# A minibinder against carbamoyl-phosphate synthase

The surface covered by this 72-residue minibinder comprises an exposed strand near the target's C-terminus, a hydrophobic patch beside it, and neighboring loops with accessible backbone groups. The target is glutamine-hydrolyzing carbamoyl-phosphate synthase from Bacillales, possibly just one domain of it. All structures and binding outcomes here came from prediction, and none was measured.

Target sequence: MKIPSTGAIIATIADKDKEEAAALLKGFHKLGYKIVATGGTAAALQEVGLDVTTINKLSEGTPNILDMIRTGEANFVFNTLTKGKTPQRDGFRIRREAVENGVVCMTSLDTVRELLTMLETINFSSEAMPV

Starting design: MPKIEKYHYRITFDDGSIGYYEITRTEYPSGSVRYRHRELRQEGVIPLSYLMKKIIQITLMDKIREIRKEKQ

Structure prediction before any mutation:
């Protein structure tokens, strides 16, 4: 039995990665995750057919990506914006916020692909225990 | 003062092993929310891979969210 998911995946994807990232995110969407992205990323993912909800960048006001992480609505962050060559400041802030709130943050397409494969193939059940 | 909620779950894996977990949701006065889990005990051998620990965390967070959404 697959574990149902009601949470969101925050996607902040570098332009060069958008097609591969969209293919991976379609897999997560099929598993029941909601895909959330900022304007440019959202538009690009929508162009390749992914069902994406747009959310504000850090600079665009509230609610934004950091708010979603802070409130516990994100399952994990999928961030491929690279360190040192593009606006890594947003990526760093997002990653830091995720760690501080216990939200998984992944920055590698290969790691996210492995996660999707494991989620698609692992079957386990969970039950609440009496306290 | 932070608001702390603790939940307990049993996860049965495909190979029949069982993990017993406590997941803690901490809500700070700022409105920030933090999730942490710890293993209480296990029956059988549960893989300790980095990704498996993340999958367990994500799964437990999803369960807590489902419970809380049903109450709202």

At the start, the binder's first strand paired with target residues S125 to M129. Its helix laid L51, I55 and T59 against the patch formed by target L115, M118, L119 and F124, and reached the loop around target N75. Substitutions always refer to the binder, and each trial was built on and compared with the best design so far.

Trial 1. Y9W, F13I and R65H were predicted to be harmful. Originally, Y9 lay against target E127 and A128, F13 touched target F124, and R65 hydrogen-bonded to target G72, A74 and N75. Histidine may be too short for those bonds, but the variant could not be placed reliably, leaving its contacts unknown.

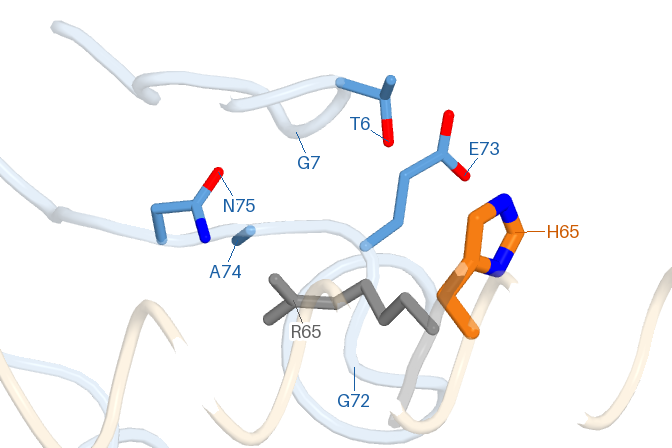
R65H near target G72, A74 and N75, with the old side chain gray, the new one orange and target residues blue. In every panel, a dashed line is a polar contact in that particular model; some don't hold up in repeat predictions, and the text doesn't count them.

Trial 2. With R10F, R34Y and E66D, the predicted effect was strongly negative. Phenylalanine cannot form the salt bridge R10 made with target E127, and tyrosine might not reproduce R34's bond to the target E100 backbone. E66 had been peripheral. No dependable binding arrangement emerged to test these explanations.

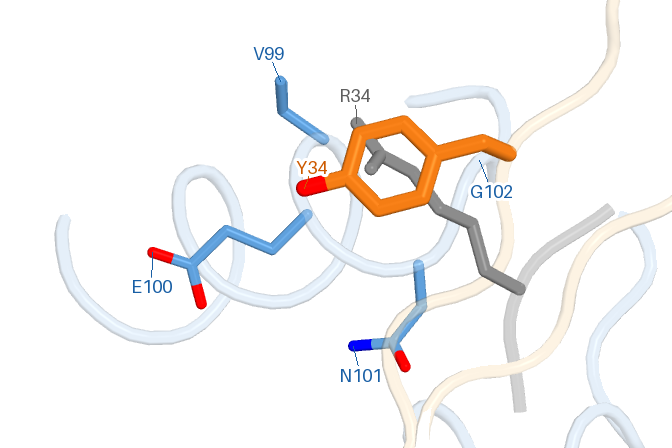
R34Y laid onto the earlier design's pose, near target E100 and N101.

Trial 3. The variant carrying R10D, Q57T and E66F was predicted to bind worse. Aspartate would put a negative charge where arginine had complemented target E127, and threonine might fall short of the target G102 backbone that Q57 had reached. Both remain inferences, since the complex was uncertain.

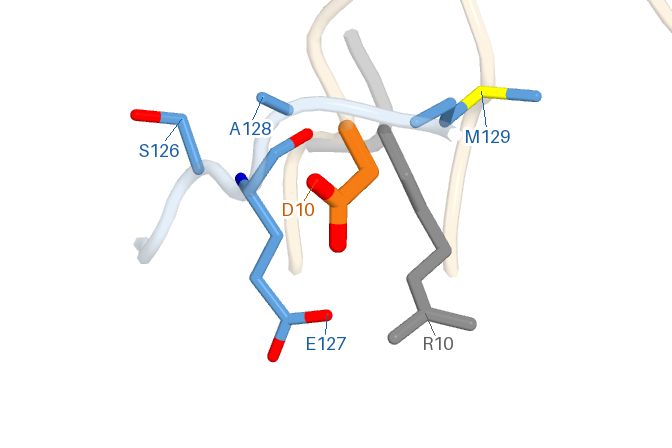
R10D overlaid on the earlier pose, beside target E127 and M129.

Trial 4. M52Q, R65K and E66D together were predicted to be damaging, and gave no trustworthy placement. M52 and E66 had only grazed the target. Lysine keeps R65's charge but lacks the branched group suited to bonding with several loop atoms at once, which may have mattered.

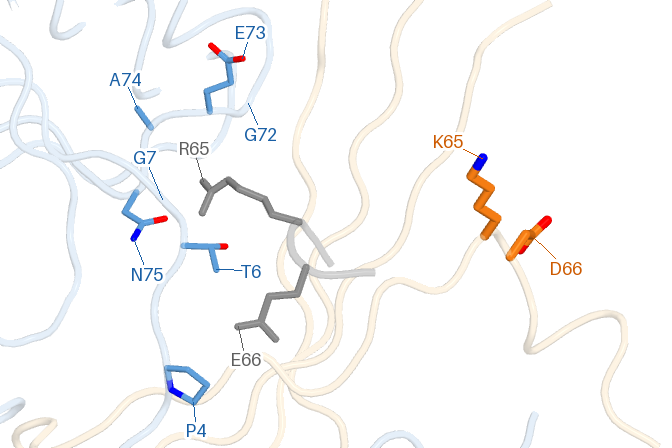
R65K and E66D overlaid on the earlier pose, near target P4, T6, G72 and N75.

Trial 5. The predicted effect of S32L, Y35T and K63W was negative. S32 and Y35 had sat at the fringe near target N101, and K63 near target S126. Such light contacts do not explain the result, and the variant's position was unresolved.

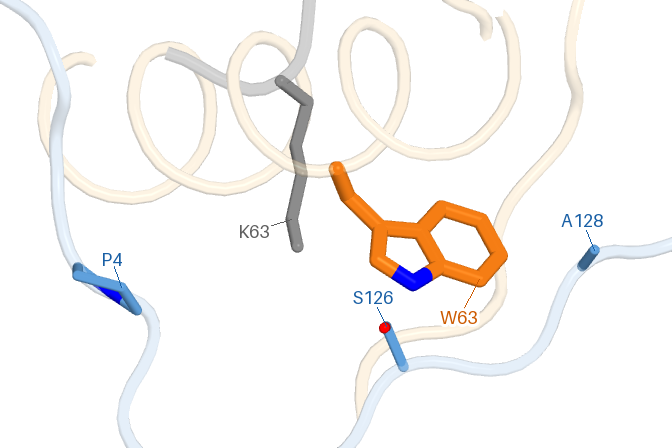
K63W near target P4, S126 and A128.

Trial 6. S49P, I58M and R65L were predicted to weaken binding. S49 had just brushed target M118, while I58 rested against target N75. A leucine side chain cannot supply R65's hydrogen bonds, a plausible cost, although no reliable complex showed what happened.

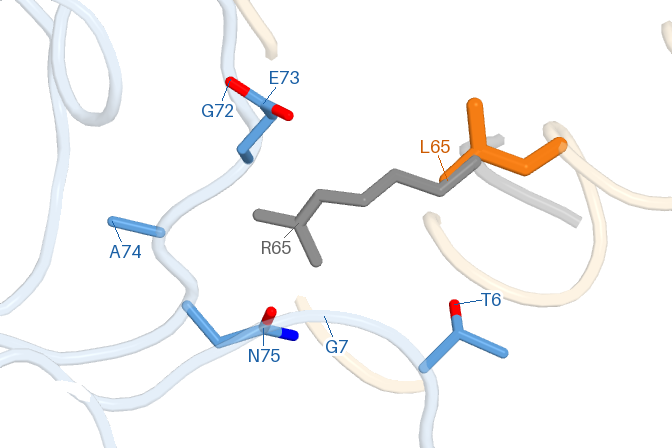
R65L near target G72, A74 and N75.

Trial 7. Combining S32H, Y35H and S49Y was predicted to be harmful. The original residues were all marginal to the interface, and the variant had no well-defined placement, so the cause stayed unclear.

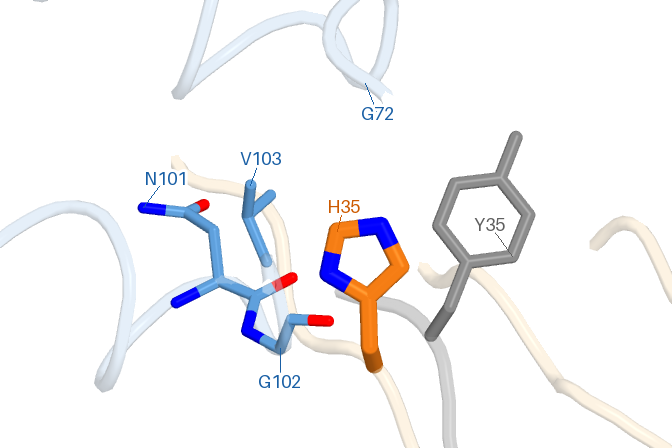
Y35H overlaid on the earlier pose, near target G72, N101 and G102.

Trial 8. I11Q, V33S and R34P were predicted to be tolerated, with about the same outcome as the starting design. Position 11 traded contact with target F124 for a hydrogen bond to target S126. S33 kept the backbone bond to target R70. P34 lost the bond to target E100, but binder R36 picked one up, suggesting that this edge could compensate. The starting design remained the best so far.

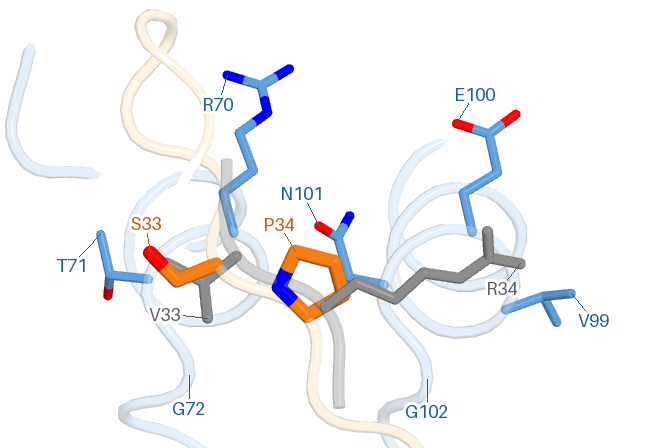
V33S and R34P near target R70, T71, E100 and N101.

Trial 9. For D14L, R34Q and T59G, the prediction was worse binding. D14 had hydrogen-bonded to target N123 at the end of the paired strand, and T59 had touched target I3 and F124. Leucine offers no polar side chain and glycine can destabilize a helix, but without a credible complex neither explanation could be checked.

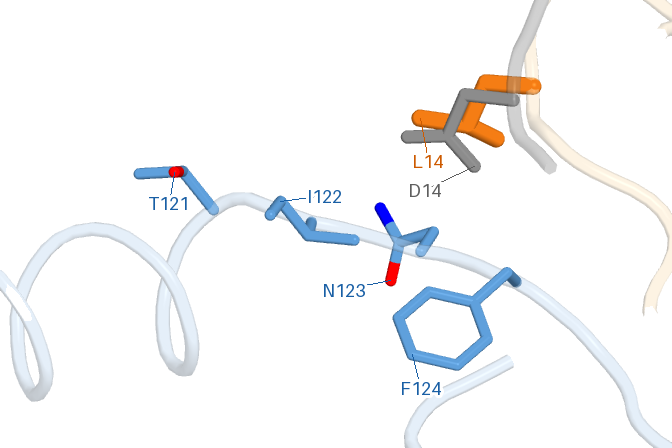
D14L overlaid on the earlier pose, near target I122, N123 and F124.

Trial 10. H8R, I11F and R34S were predicted to be helpful. R8 preserved the backbone pairing with target M129, and S34 still bonded to the target E100 backbone. The larger F11 touched target S126 as well as F124, perhaps filling that space better. Binder S32 and Y35 gained hydrogen bonds to target N101, and K63 to target S126. All three substitutions were carried forward, their separate contributions unknown.

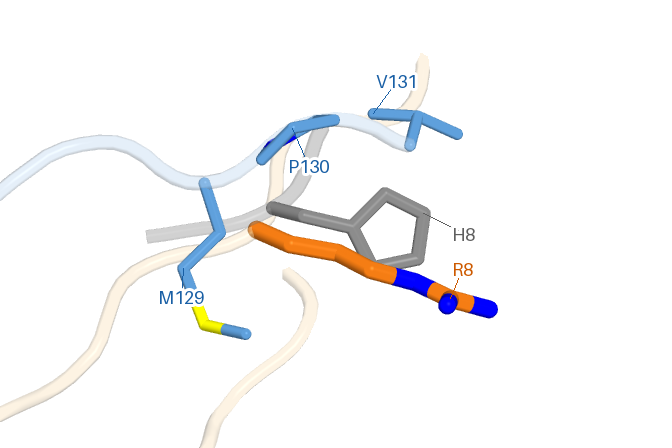
H8R beside target M129, P130 and V131.

Trial 11. With H37W, M52Q and T59I, the design was predicted to bind far better. H37 had made no consistent contact, whereas W37 lay against target G102 and hydrogen-bonded to its backbone. I59 met target F124 as threonine had, but with a wholly nonpolar side chain that probably suited the ring. Q52 stayed peripheral. Binder F13 gained contact with target I122 and I58 a backbone bond to target N75, while V33 lost its bond to target R70. This became the best design so far. It included M52Q, so that substitution was not harmful in every setting.

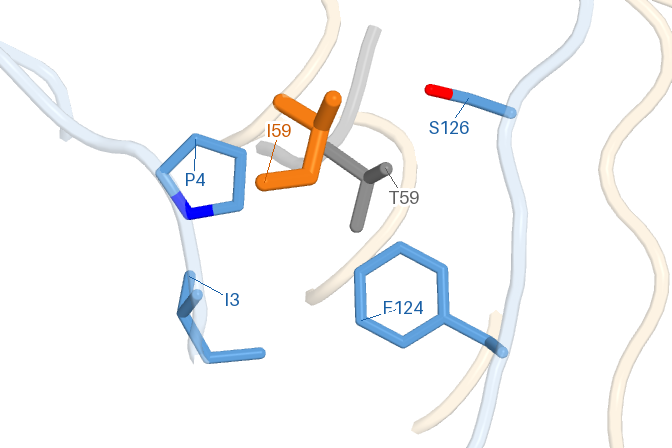
T59I near target I3, P4, F124 and S126.

Trial 12. I55A, Q57P and R65Q were predicted to be highly damaging. I55 had spanned target L115, M118, L119 and F124, but alanine reached only M118. P57 still touched target V104, though proline may have distorted the helix, and binder K54 lost its contacts with target V104 and M106. Q65 kept the loop hydrogen bonds, so poorer helix packing seemed the likelier cause.

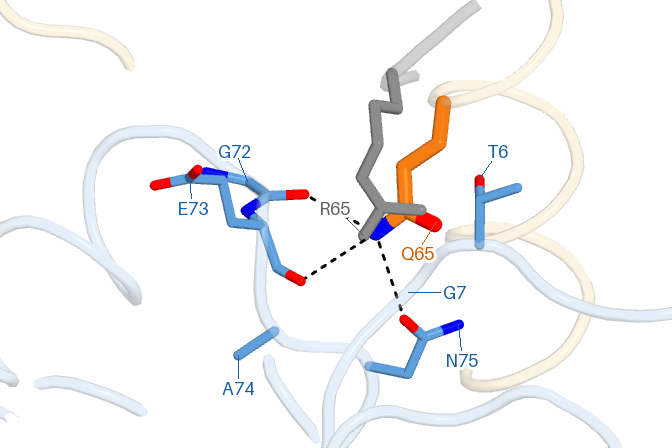
R65Q near target G72, E73 and N75.

Trial 13. D62T, K63L and R65Q had a strongly negative predicted effect. T62 retained the bond to target N75, but L63 lost the one to target S126. Q65 bonded to the backbone of target T71 and G72, giving up E73 and N75. Binder I58 also lost its packing against target N75, so the helix may have been less well seated.

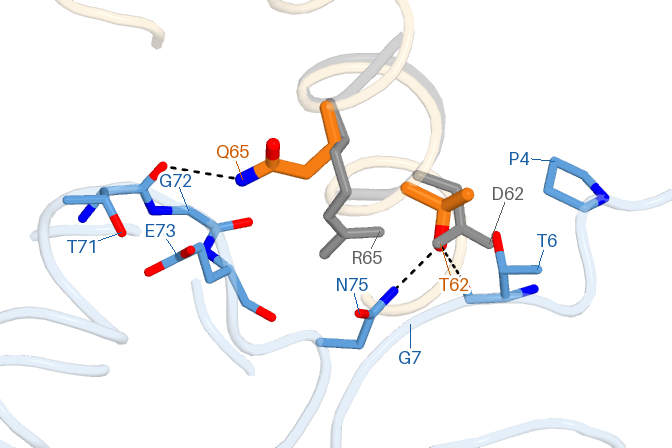
R65Q and D62T near target P4, T6, G72 and N75.

Trial 14. I46S, K54I and M61Q were predicted to be advantageous. I54 kept lysine's contacts with target V104 and M106 and added L115, plausibly a better match for that nonpolar surface. Q61 stayed against target N75, gave up G72 and V103, and made a hydrogen bond to the target G102 backbone that methionine could not. Position 46 had no lasting contact before or after. All three were kept in the new best design so far.

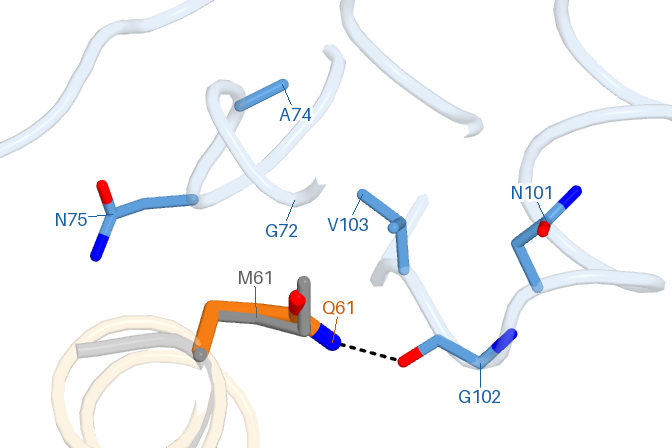
M61Q near target G72, N75, G102 and V103.

Trial 15. Much worse binding was predicted for Y7F, Q57V and D62L. Position 7 still skimmed target V131, and position 57 still touched target V104. L62, however, exchanged aspartate's hydrogen bond to target N75 for contact with target P4. Binder I58 and Q61 also lost interactions with N75, suggesting that it needed polar partners.

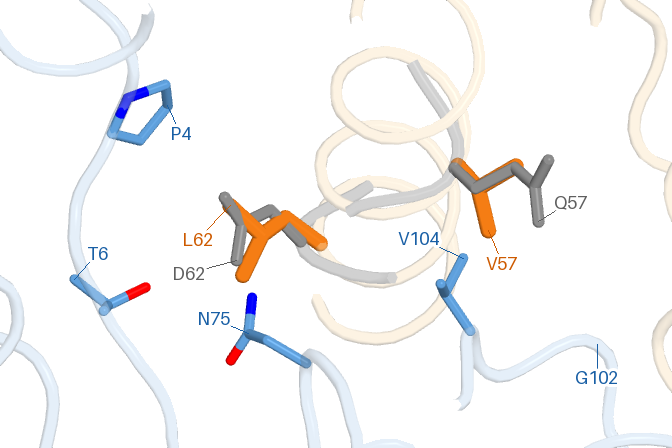
D62L and Q57V near target P4, N75 and V104.

Trial 16. Y9E, R10I and R65K were predicted to be very harmful. E9 added a bond to the target A128 backbone. I10 preserved strand pairing but lost the salt bridge to target E127, and K65 left target G72, E73 and N75 for the backbone of target T6. Losing the arginines' interactions probably outweighed the new bonds.

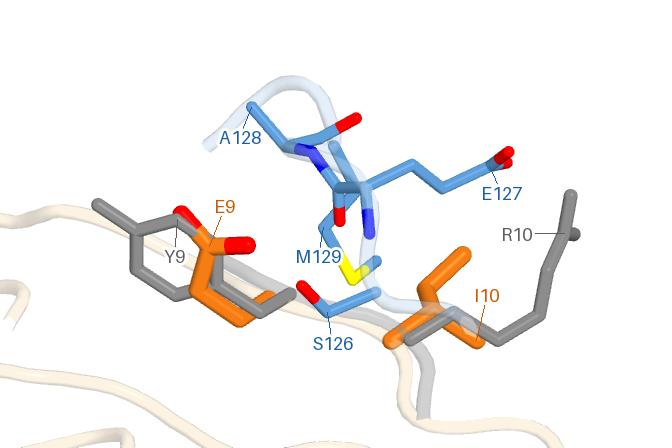
R10I and Y9E beside target E127, A128 and M129.

Trial 17. The design with Y20E, D62T and R65Q was predicted to bind worse. E20 still touched target M129, T62 still bonded to target N75, and Q65 kept its bonds to target G72, E73 and N75. Elsewhere, binder R10 lost its salt bridge with target E127, and I55 its contact with target F124. Those indirect losses may have contributed, as the substituted positions explained little.

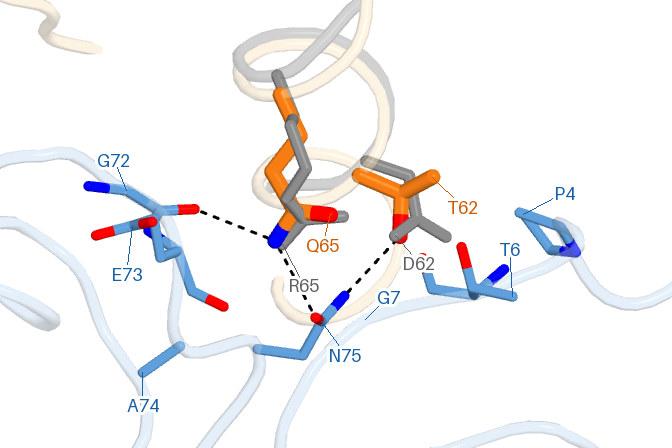
R65Q and D62T near target P4, G72, E73 and N75.

Trial 18. For Q57E, R65Q and R68K, the predicted effect was sharply negative. E57 remained against target V104, but Q65 merely touched target G72, without arginine's hydrogen bonds. K68 lost the bond that R68 had made to the target T71 backbone, and binder W37 lost its bond to target G102. The hold on both loops appeared to loosen.

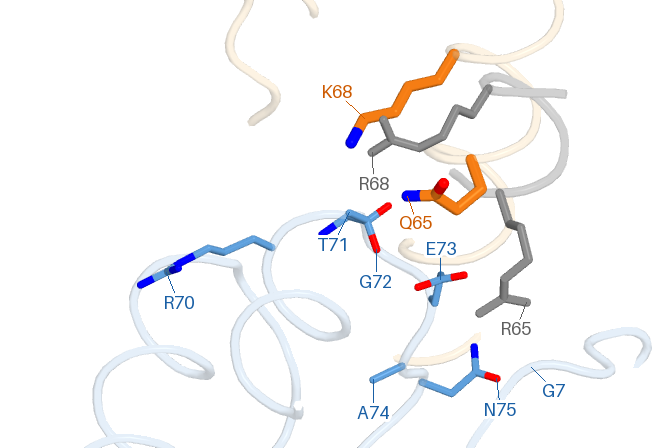
R65Q and R68K near target T71, G72, E73 and N75.

Trial 19. L51T, I55S and I59R were predicted to be damaging. T51 kept leucine's contacts and added a hydrogen bond to target E114. S55 retained only target F124, losing L115, M118 and L119, while R59 no longer held F124. Polar side chains probably covered this hydrophobic patch too poorly for the new bond to compensate.

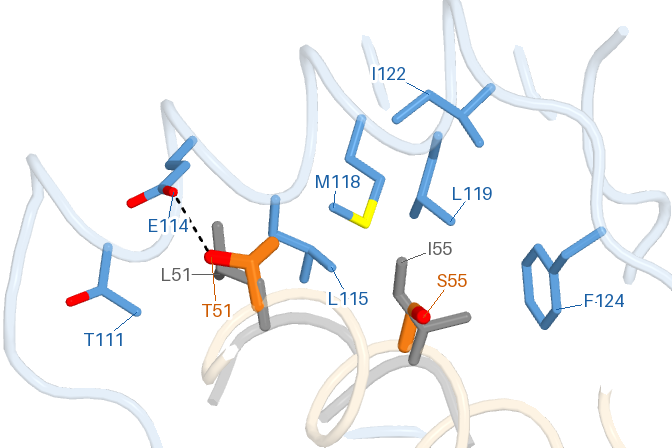
I55S and L51T near target E114, L115, M118, L119 and F124.

The best design overall came from trial 14 and carried H8R, I11F, R34S, H37W, I46S, M52Q, K54I, T59I and M61Q. It was predicted to bind far better than the starting design, with a confidently modelled interface.

Final design: MPKIEKYRYRFTFDDGSIGYYEITRTEYPSGSVSYRWRELRQEGVSPLSYLQKIIIQIILQDKIREIRKEKQ

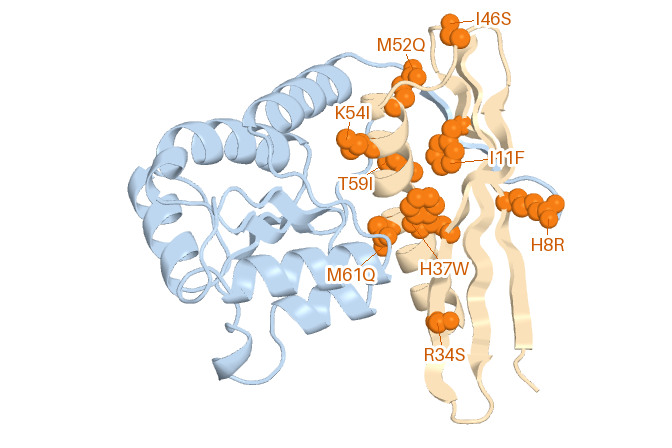
The final complex, with the target pale blue, the binder pale orange and side chains that differ from the start shown as orange spheres.

No substitution was tested alone, so this target's preferences are inferred from combinations. Along its exposed strand, the predictions favor backbone pairing from binder positions 8, 10, 12 and 14 to target M129, E127, S125 and N123. They also favor arginine at 10 opposite target E127, and were compatible with aromatic rings at 11 and 13.

On the hydrophobic surface of target V104, M106, L115, M118, L119 and F124, the predictions favor leucine or isoleucine at binder positions 51, 54, 55, 58 and 59. At the loops, they favor side chains that can hydrogen-bond: binder W37 and Q61 for the target G102 backbone, D62 and R65 around target N75, and R68 for target T71. Binder K63 supplied a further bond to target S126.

The predictions argue against small or polar residues at binder position 55, a charge at 59, a nonpolar residue at 62, and probably proline within the helix. Every variant that replaced binder R10 or R65 was predicted to bind worse, even with lysine at 65, so both arginines are best retained.